Side-chain changes in an antibody Fv directed at a c-type cytochrome

The site on this c-type cytochrome, from a gammaproteobacterium, posed a mixed chemical problem. Serines and alanines, which offer little surface to bury, lay beside a more hydrophobic patch of leucine, methionine, tyrosine and valine, and the antibody Fv had to complement both. All structures and binding outcomes were predictions from modelled interfaces, not measurements.

Target: MAKKEPAPAAQPEPAPVAAPATAQPAGGGAELFVSKACSSCHGADANTPLMPAYPKLAGQNSQYLAQQMRDIKSGARNHGQTMVMKGVIAGVSDDEIQAIADWLGTL

Starting design: VH: QVQLVESGGVVVQPGGSLRLSCAASGFTFDDDVMHWVRQAPGKGLEWVSLIMDILDYIHYSDSVKGRFTISRDNSKNSLYLQMNSLRTEDTALYYCAKTDFLSFAYMYLDAWGQGTLVTVSS VL: QSVLTQPPSASGTPGQRVTISCSGSSANIRYYFVNWYQHLPGTAPKLLIYSNNKRPSGVPDRFSGSKSGTSASLAISGLQSEDEADYYCAALSEGEPVVFGGGTKLTVL

Computed backbone of the complex, before any changes:
């Protein structure tokens, strides 16, 4: 059962975002998901979370996922359970967040 | 200085019950993941259970699921393991251990107690 | 038997380099972090290496960890008599938040 999304401040969904002016990030996102420890809680496939409270991430909208990660990192999204994830994401740059989110959106 | 001190290990008969305690000091107990790990005589380390209040997360190894209950009392900085339906294979030195909540994704046990010996024998 | 496989024993003489392997699978080592513990019997186990290759404060730099594919390795250079201990790898394995390897008894000759 997928965890229900938080009541979204639904961002307007733009047209699929073109790849950045530089090379595509797709291969980097999967490796970053593992090396930045996202897999430990969300599962290596992003669809088998360690505990029911964590969402299945595979296939969700990439801009939504990137914004959620940025909000957790900045503290704008700050509920008790996100405090653990804030510790993980503190060392993840905005470019790396986007690469991870883009990869998750392809799943 | 982080300290974890286990107590309650005694000799009990198969089918019996026993409650272990672990007194914690030197860190913020409430937020951290607390673990029980055991080592049977002549064997390696076996992870038993964890509890983390922040995430409402409790997990048991299959070898103890349904028989053991982990709990904690944050006001007393204490961790507990209620062991029911004890079997001879539960004979082990039982360790208390912890993981810093910010390290949850890495789940390494950064501090350990000295252990308390449980012997299950007729 | 653990899903993380270690040799049951290893040995070396003072000054040598020894390695201890930890073999896993895609359910654990491939996608998750490996930690190592040193256990001198009669004492508390001690965190030796965390997050594949990092050392806690107080652990000498002659201890190092590495991981490649589905395997991890603990290396001890400049072996000393006090390194005689049991060594355990550990990782998340799918379905279990912490799984220990079977342990390796290191003897310093």
């Amino acid at each position: 059962m997928a965890k229900k999304e938080p009541a979204p401040a639904a961002q307007p969904e733009p047209a699929p975002v073109a790849a950045p002016a530089t090379a595509q990030p797709a291969g980097g996102g999967a490796e970053l998901f593992v090396s930045k420890a996202c897999s430990s809680c969300h599962g290596a496939d992003a669809n088998t979370p360690l505990m029911p409270a964590y969402p299945k991430l595979a296939g969700q909208n990439s801009q939504y996922l990137a914004q959620q990660m940025r909000d957790i990192k900045s503290g704008a999204r700050n509920h008790g359970q996100t405090m653990v994830m804030k510790g993980v994401i503190a060392g993840v740059s905005d470019d790396e967040i986007q690469a991870i989110a883009d990869w998750l959106g392809t799943l | 200085q982080v300290q974890l001190v286990e107590s309650g290990g005694v000799v009990v008969q198969p089918g019996g019950s026993l409650r272990l305690s672990c007194a914690a000091s030197g860190f913020t107990f409430d937020d951290d993941v607390m673990h029980w790990v055991r080592q049977a005589p002549g064997k390696g380390l076996e992870w038993v259970s964890l509890i983390m209040d922040i995430l409402d997360y409790i997990h048991y190894s299959d070898s103890v699921k349904g028989r053991f209950t982990i709990s904690r009392d944050n006001s007393k900085n204490s961790l507990y393991l209620q062991m029911n339906s004890l079997r001879t294979e539960d004979t082990a030195l039982y360790y208390c251990a912890k993981t810093d909540f910010l390290s949850f994704a890495y789940m390494y046990l950064d501090a350990w107690g000295q252990g308390t010996l449980v012997t299950v024998s007729s | 038997q653990s899903v993380l496989t270690q040799p049951p024993s290893a040995s070396g003489t003072p000054g040598q380099r020894v390695t201890i392997s930890c073999s896993g699978s895609s359910a654990n080592i491939r996608y998750y972090f490996v930690n190592w513990y040193q256990h001198l019997p009669g004492t508390a186990p001690k965190l030796l290496i965390y997050s594949n290759n990092k050392r806690p404060s107080g652990v000498p730099d002659r201890f190092s960890g590495s991981k490649s594919g589905t395997s991890a390795s603990l290396a001890i250079s400049g072996l000393q008599s006090e390194d005689e201990a049991d060594y355990y790898c550990a990782a998340l394995s799918e379905g279990e938040p912490v799984v220990f390897g079977g342990g390796t008894k290191l003897t310093v000759l």

Binder residues carry the prefix H: (heavy chain) or L: (light chain), and target residues carry none. Numbering is sequential along each chain.

In the starting model, H:L55, H:Y57 and H:F104 covered the hydrophobic patch around L50, M51, Y54 and V84. L:Y31, L:Y32, L:F33, L:L92, H:A105 and H:Y106 met the stretch from A37 to A44. Each variant was built on, and compared with, the best design so far.

Variant 1. With H:I54F, H:Y57F, H:Y106A and L:L92I, the binder was predicted to grip the target more loosely than the starting design. No reliable pose emerged. The changes enlarged a CDR-H2 residue that had grazed G80, Q81 and V84, removed the hydroxyl from the ring on L50 and M51, deleted the ring on A37, and altered the branching against S40 and L50. Their effects could not be separated.

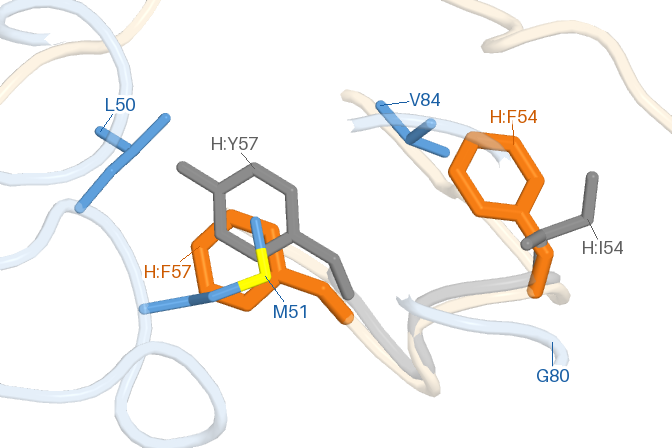
H:Y57F and H:I54F laid onto the earlier pose near L50, M51, G80 and V84, with old side chains gray, new ones orange and target residues blue. Only one of the repeated predictions is pictured each time, with dashes for its possible hydrogen bonds; a bond that most other predictions lack is treated as absent in the text.

Variant 2. Engineered into the starting design, H:M52I and L:Y32M loosened predicted binding. The complex could not be modelled with confidence. H:M52 had only brushed V84, whereas L:Y32, in CDR-L1, had packed against S39 and S40 and hydrogen-bonded to the A44 backbone. Methionine has neither ring nor hydroxyl, which made that change the likelier cause.

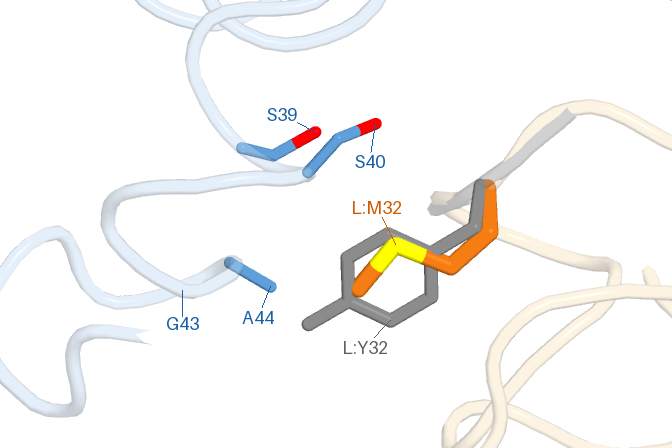
L:Y32M laid onto the earlier pose, beside S39, S40, G43 and A44.

Variant 3. When the binder underwent H:M52L and L:Y32Q, its complex was expected to form less readily. The same two contact sites were affected, and placement was again uncertain. Glutamine can donate hydrogen bonds but lacks the reach and flat face of tyrosine, so polarity alone may not have sufficed, although H:M52L could also have contributed.

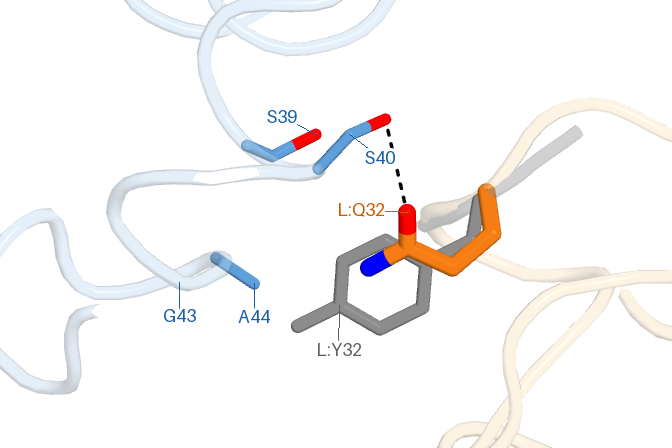
L:Y32Q beside S39, S40, G43 and A44.

Variant 4. The binder with H:F101P, L:Y32S, L:L92P and L:E94P underperformed the starting design in prediction. It had no dependable pose. Serine was probably too short to reach the A44 backbone, and the prolines may have distorted CDR-H3 and CDR-L3. One replaced the leucine on S40 and L50, while H:F101 had only skimmed V84 and L:E94 had made no lasting contact.

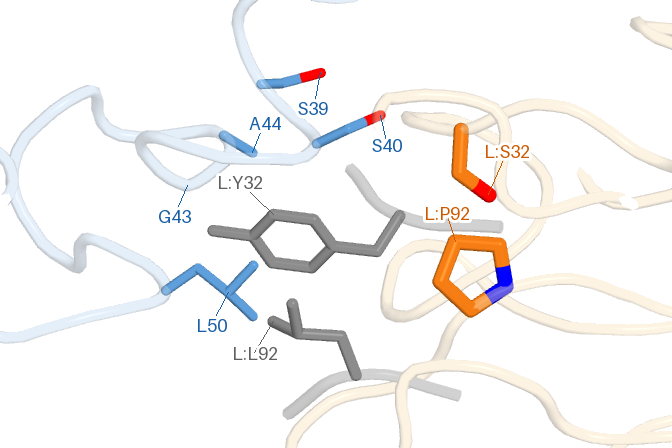
L:Y32S and L:L92P near S39, S40, A44 and L50.

Variant 5. The changes were H:L55Y and L:Y31R, and the predicted hold on the target was looser. No trustworthy arrangement was found. H:L55 had sat among M51, Y54, Q81 and V84, where tyrosine may have been too bulky. L:Y31 had made a backbone hydrogen bond to S39 and rested on A44, neither of which offers arginine a countercharge.

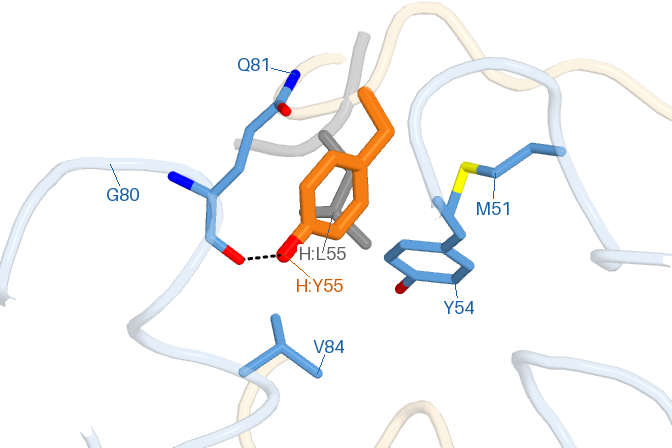
H:L55Y among M51, Y54, G80, Q81 and V84.

Variant 6. Put simply, H:L55Q and H:Y57W made the binder stick more tightly in the model. H:Q55 kept the packing on M51, Q81 and V84 and added a hydrogen bond to Y54 and a backbone hydrogen bond to Q81. H:W57 covered L50 and M51, as tyrosine had, with a larger ring, while L:L92 lost contact with L50. Either the polar contacts or the broader aromatic surface could have accounted for the gain. Both changes were carried forward.

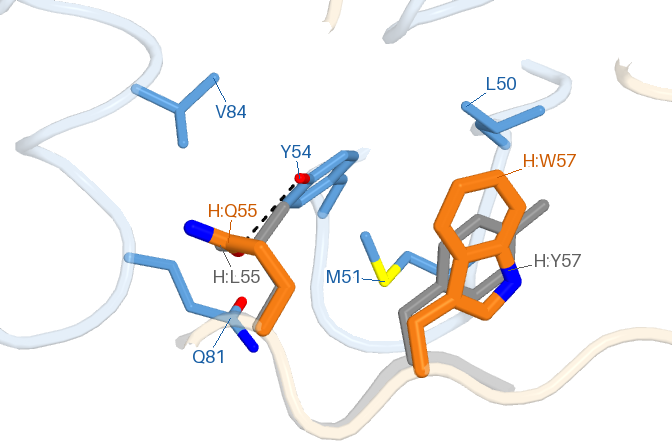
H:L55Q and H:Y57W with L50, M51, Y54, Q81 and V84.

Variant 7. Once H:M52L and L:L92V were made, the predicted grip was far looser than that of the best design so far, variant 6. The model gave no credible pose. The shorter, β-branched valine may have failed to cover S40 as leucine had. However, the marginal V84 contact of H:M52 was also at stake, and every variant altering that methionine had fared worse.

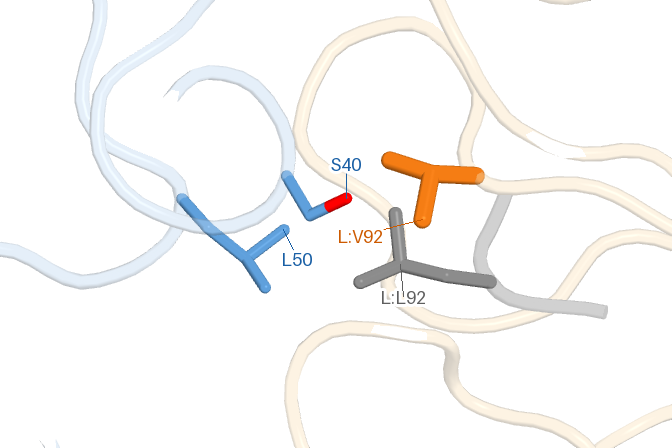
L:L92V near S40 and L50.

Variant 8. Introduced alone, L:P97F weakened predicted binding. Neither residue at this CDR-L3 position touched the target consistently, yet the pose shifted. Direct contacts did not explain the loss, which may have come from a change in loop shape.

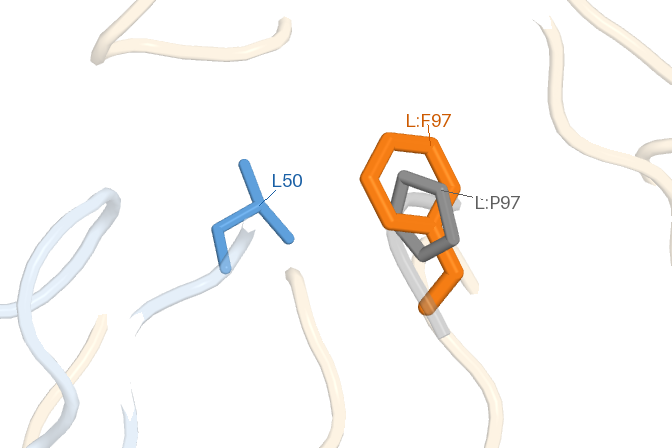
L:P97F with L50.

Variant 9. With L:L92E, the complex was predicted to form less readily. Glutamate still packed on S40, but the pose moved and L:Y32 gained packing on A44. Bringing a carboxylate to an uncharged surface may have carried a desolvation cost that leucine avoided.

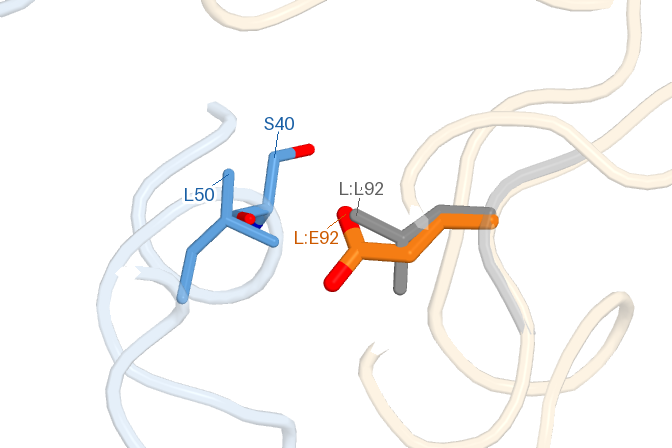
L:L92E near S40 and L50, with the old binder laid onto the new pose.

Variant 10. The binder with L:F33A was computed to underperform the best design so far. The phenyl ring had rested on A37, whereas alanine made no stable contact, and the pose shifted. The small side chain of A37 apparently needed a partner long enough to reach it.

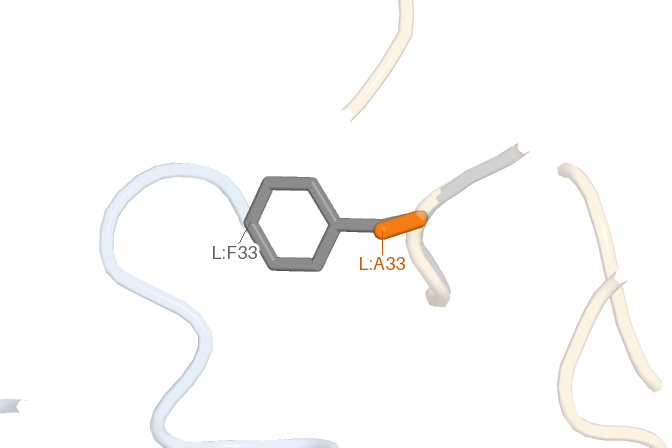
L:F33A, with the old binder laid onto the new pose.

Variant 11. The changes were H:F101M, L:F33L, L:Y50L and L:S93E, and the modelled hold was tighter. L:L33 retained A37 and added S35, consistent with an aliphatic side chain suiting this edge. H:F101 had by then been packing on M83, whereas H:M101 only grazed V84, and neighbouring H:L102 gained contact with G87. Framework position L:50 and CDR-L3 position L:93 had no persistent target contact before or after. No change could be credited alone, and all four were carried forward.

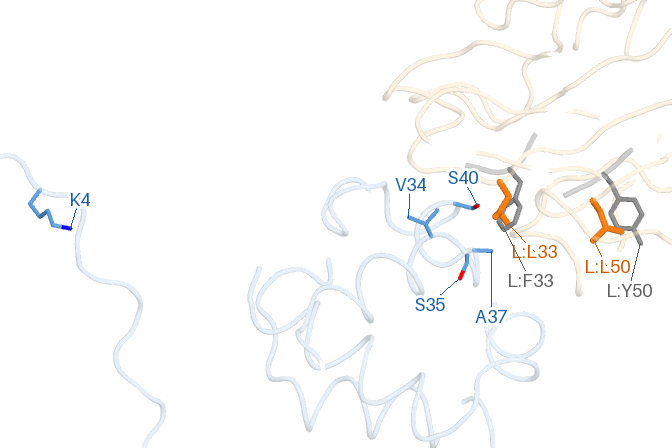
L:F33L and L:Y50L near V34, S35, A37 and S40.

Variant 12. Together, H:Q55L, H:W57Y, H:D110E and L:Y32S were predicted to make the binder stick far less tightly than variant 11. The pose became unreliable. Reverting CDR-H2 removed the amide bonded to Y54 and the larger ring on L50 and M51, and serine again displaced the tyrosine spanning S39, S40 and A44. H:D110 had made no steady contact, so the other three were the more plausible causes.

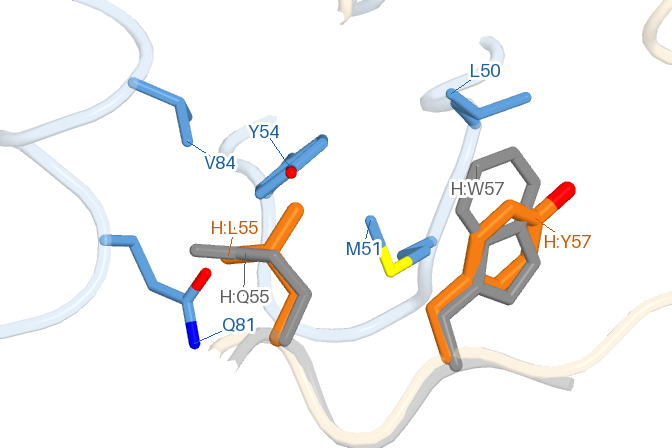
H:Q55L and H:W57Y laid onto the earlier pose, with L50, M51, Y54, Q81 and V84.

Variant 13. Once L:P97F was made in the variant 11 background, the binder was predicted to grip more tightly. The position still had no regular target contact. Elsewhere, H:M107 gained packing on S40, while H:Q55 lost its hydrogen bond to Y54 and H:F104 left M51 and Y54. The effect seemed indirect and, given variant 8, dependent on the changes introduced in variant 11. L:P97F was carried forward.

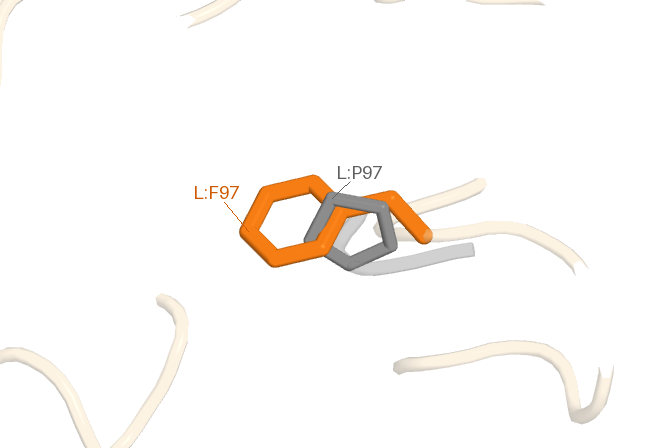
L:P97F, with the old binder laid onto the new pose.

Variant 14. Engineered into the best design so far, now variant 13, L:Y32G greatly loosened predicted binding. No well-defined complex remained. Glycine removed the ring on S39 and S40 and the hydroxyl available to the A44 backbone, and may also have made the loop more flexible. This single change supported the inference, from the methionine, glutamine and serine variants, that the tyrosine anchored the binder.

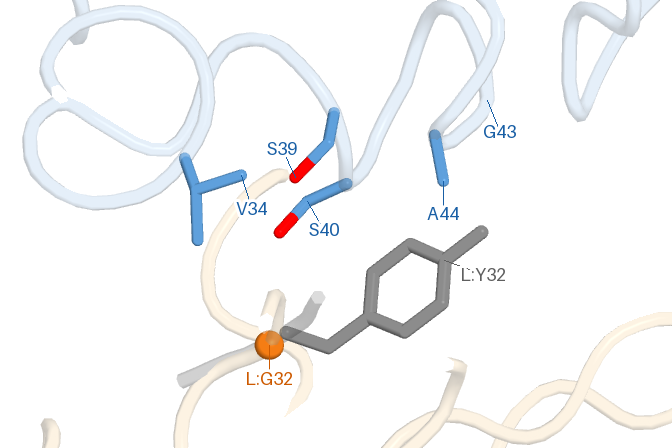
L:Y32G near V34, S39, S40, G43 and A44.

Variant 15. When the binder underwent H:L102W and H:M107L, the complex was expected to form less readily. H:W102 kept G87 and added M83, and H:Q55 regained its hydrogen bond to Y54, but H:L107 lost the S40 contact. The longer reach of methionine may have mattered more than those additions, although the tryptophan could itself have been unfavorable.

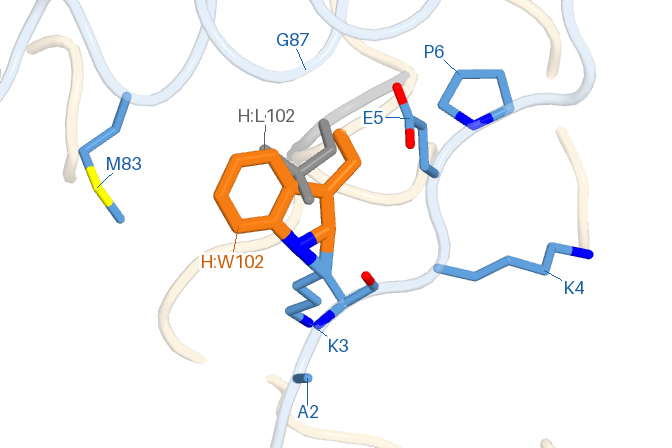
H:L102W near M83, G87 and target residues A2 to P6, with the old binder laid onto the new pose.

Variant 16. The binder with H:Q55T and L:Y31D fell far short of the best design so far in predicted binding. H:T55 kept M51 and touched Q81 but lost Y54 and V84, suggesting that it was too short to span the patch. L:D31 preserved the backbone hydrogen bond to S39 and the packing on A44, though its charge may have imposed a separate cost.

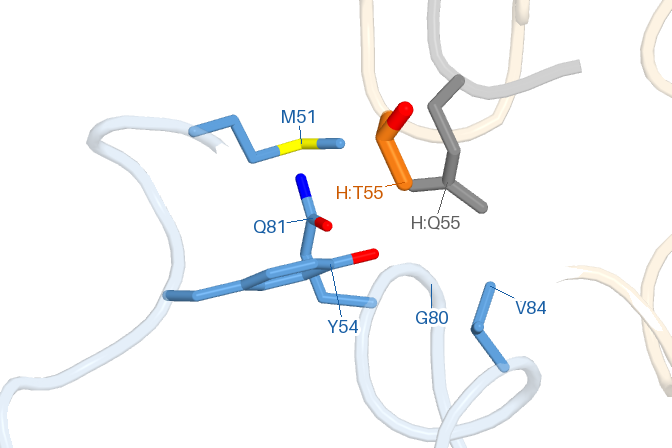
H:Q55T among M51, Y54, G80, Q81 and V84.

Variant 17. The changes were H:Q55N and H:F104M, and the computed hold was far looser. The pose shifted. H:N55, one methylene shorter than glutamine, kept M51 and hydrogen-bonded to Y54 but no longer packed on Y54 or V84. H:M104 kept V84 and exchanged L50 for Y54. The hydrogen bond apparently did not compensate for the altered packing.

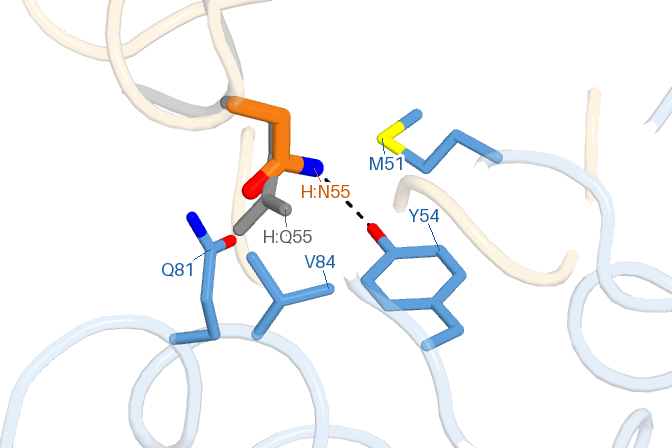
H:Q55N with M51, Y54, Q81 and V84, the old binder laid onto the new pose.

Variant 18. On its own, H:Y106L made the binder stick less tightly in the model. Tyrosine had packed on A37 from CDR-H3, whereas leucine scarcely reached it. Hydrophobicity without the length and breadth of the ring seemed insufficient.

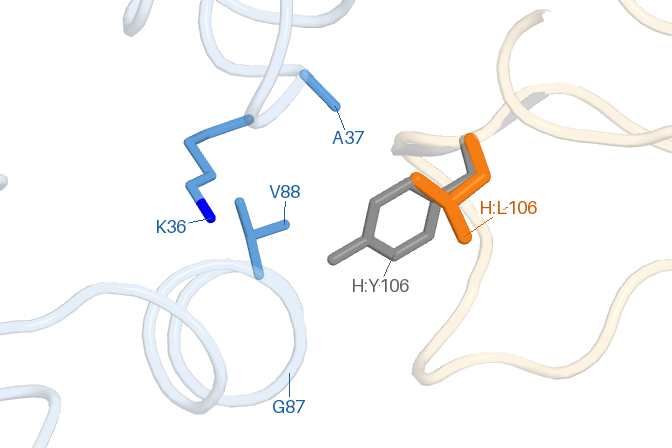
H:Y106L near K36, A37, G87 and V88.

Variant 13 was the best design overall, with a confidently modelled interface and far better predicted binding than the start. It carried H:L55Q, H:Y57W, H:F101M, L:F33L, L:Y50L, L:S93E and L:P97F.

Final design: VH: QVQLVESGGVVVQPGGSLRLSCAASGFTFDDDVMHWVRQAPGKGLEWVSLIMDIQDWIHYSDSVKGRFTISRDNSKNSLYLQMNSLRTEDTALYYCAKTDMLSFAYMYLDAWGQGTLVTVSS VL: QSVLTQPPSASGTPGQRVTISCSGSSANIRYYLVNWYQHLPGTAPKLLILSNNKRPSGVPDRFSGSKSGTSASLAISGLQSEDEADYYCAALEEGEFVVFGGGTKLTVL

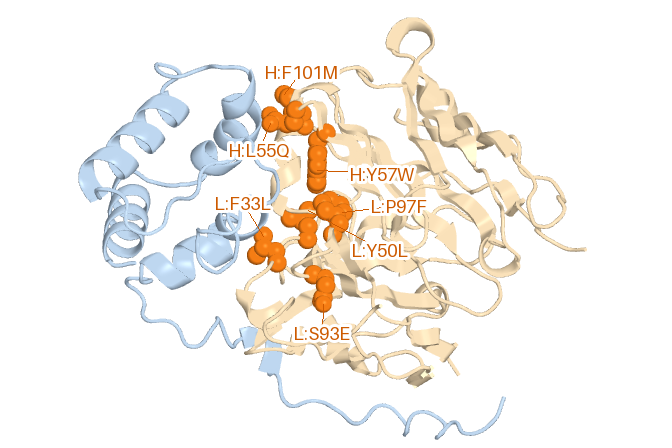
The final complex, with the target pale blue, the binder pale orange and side chains that differ from the start as orange spheres.

At the serine-rich stretch, the predictions favored uncharged side chains long enough to cover small target residues. The clearest case was tyrosine at L:32, lying over S39 and S40 and bonded to the A44 backbone. Single changes also supported leucine at L:92 against S40, tyrosine at H:106 against A37, and a side chain larger than alanine at L:33, where leucine met S35 and A37. H:M107 added packing on S40, and L:Y31 and H:A105 made backbone hydrogen bonds to S39 and S40.

At the hydrophobic patch, the predictions favored glutamine at H:55 spanning M51, Y54 and V84, tryptophan at H:57 over L50 and M51, and phenylalanine at H:104 on L50 and V84, though none was varied alone. H:M101 and H:L102 extended the final interface to M83 and G87. The models argued against replacing L:Y32, shortening the side chains on A37, placing a negative charge against S40 and, less certainly, shortening H:Q55 or replacing H:M52. Phenylalanine at the non-contacting position L:97 was favored only alongside the other retained changes.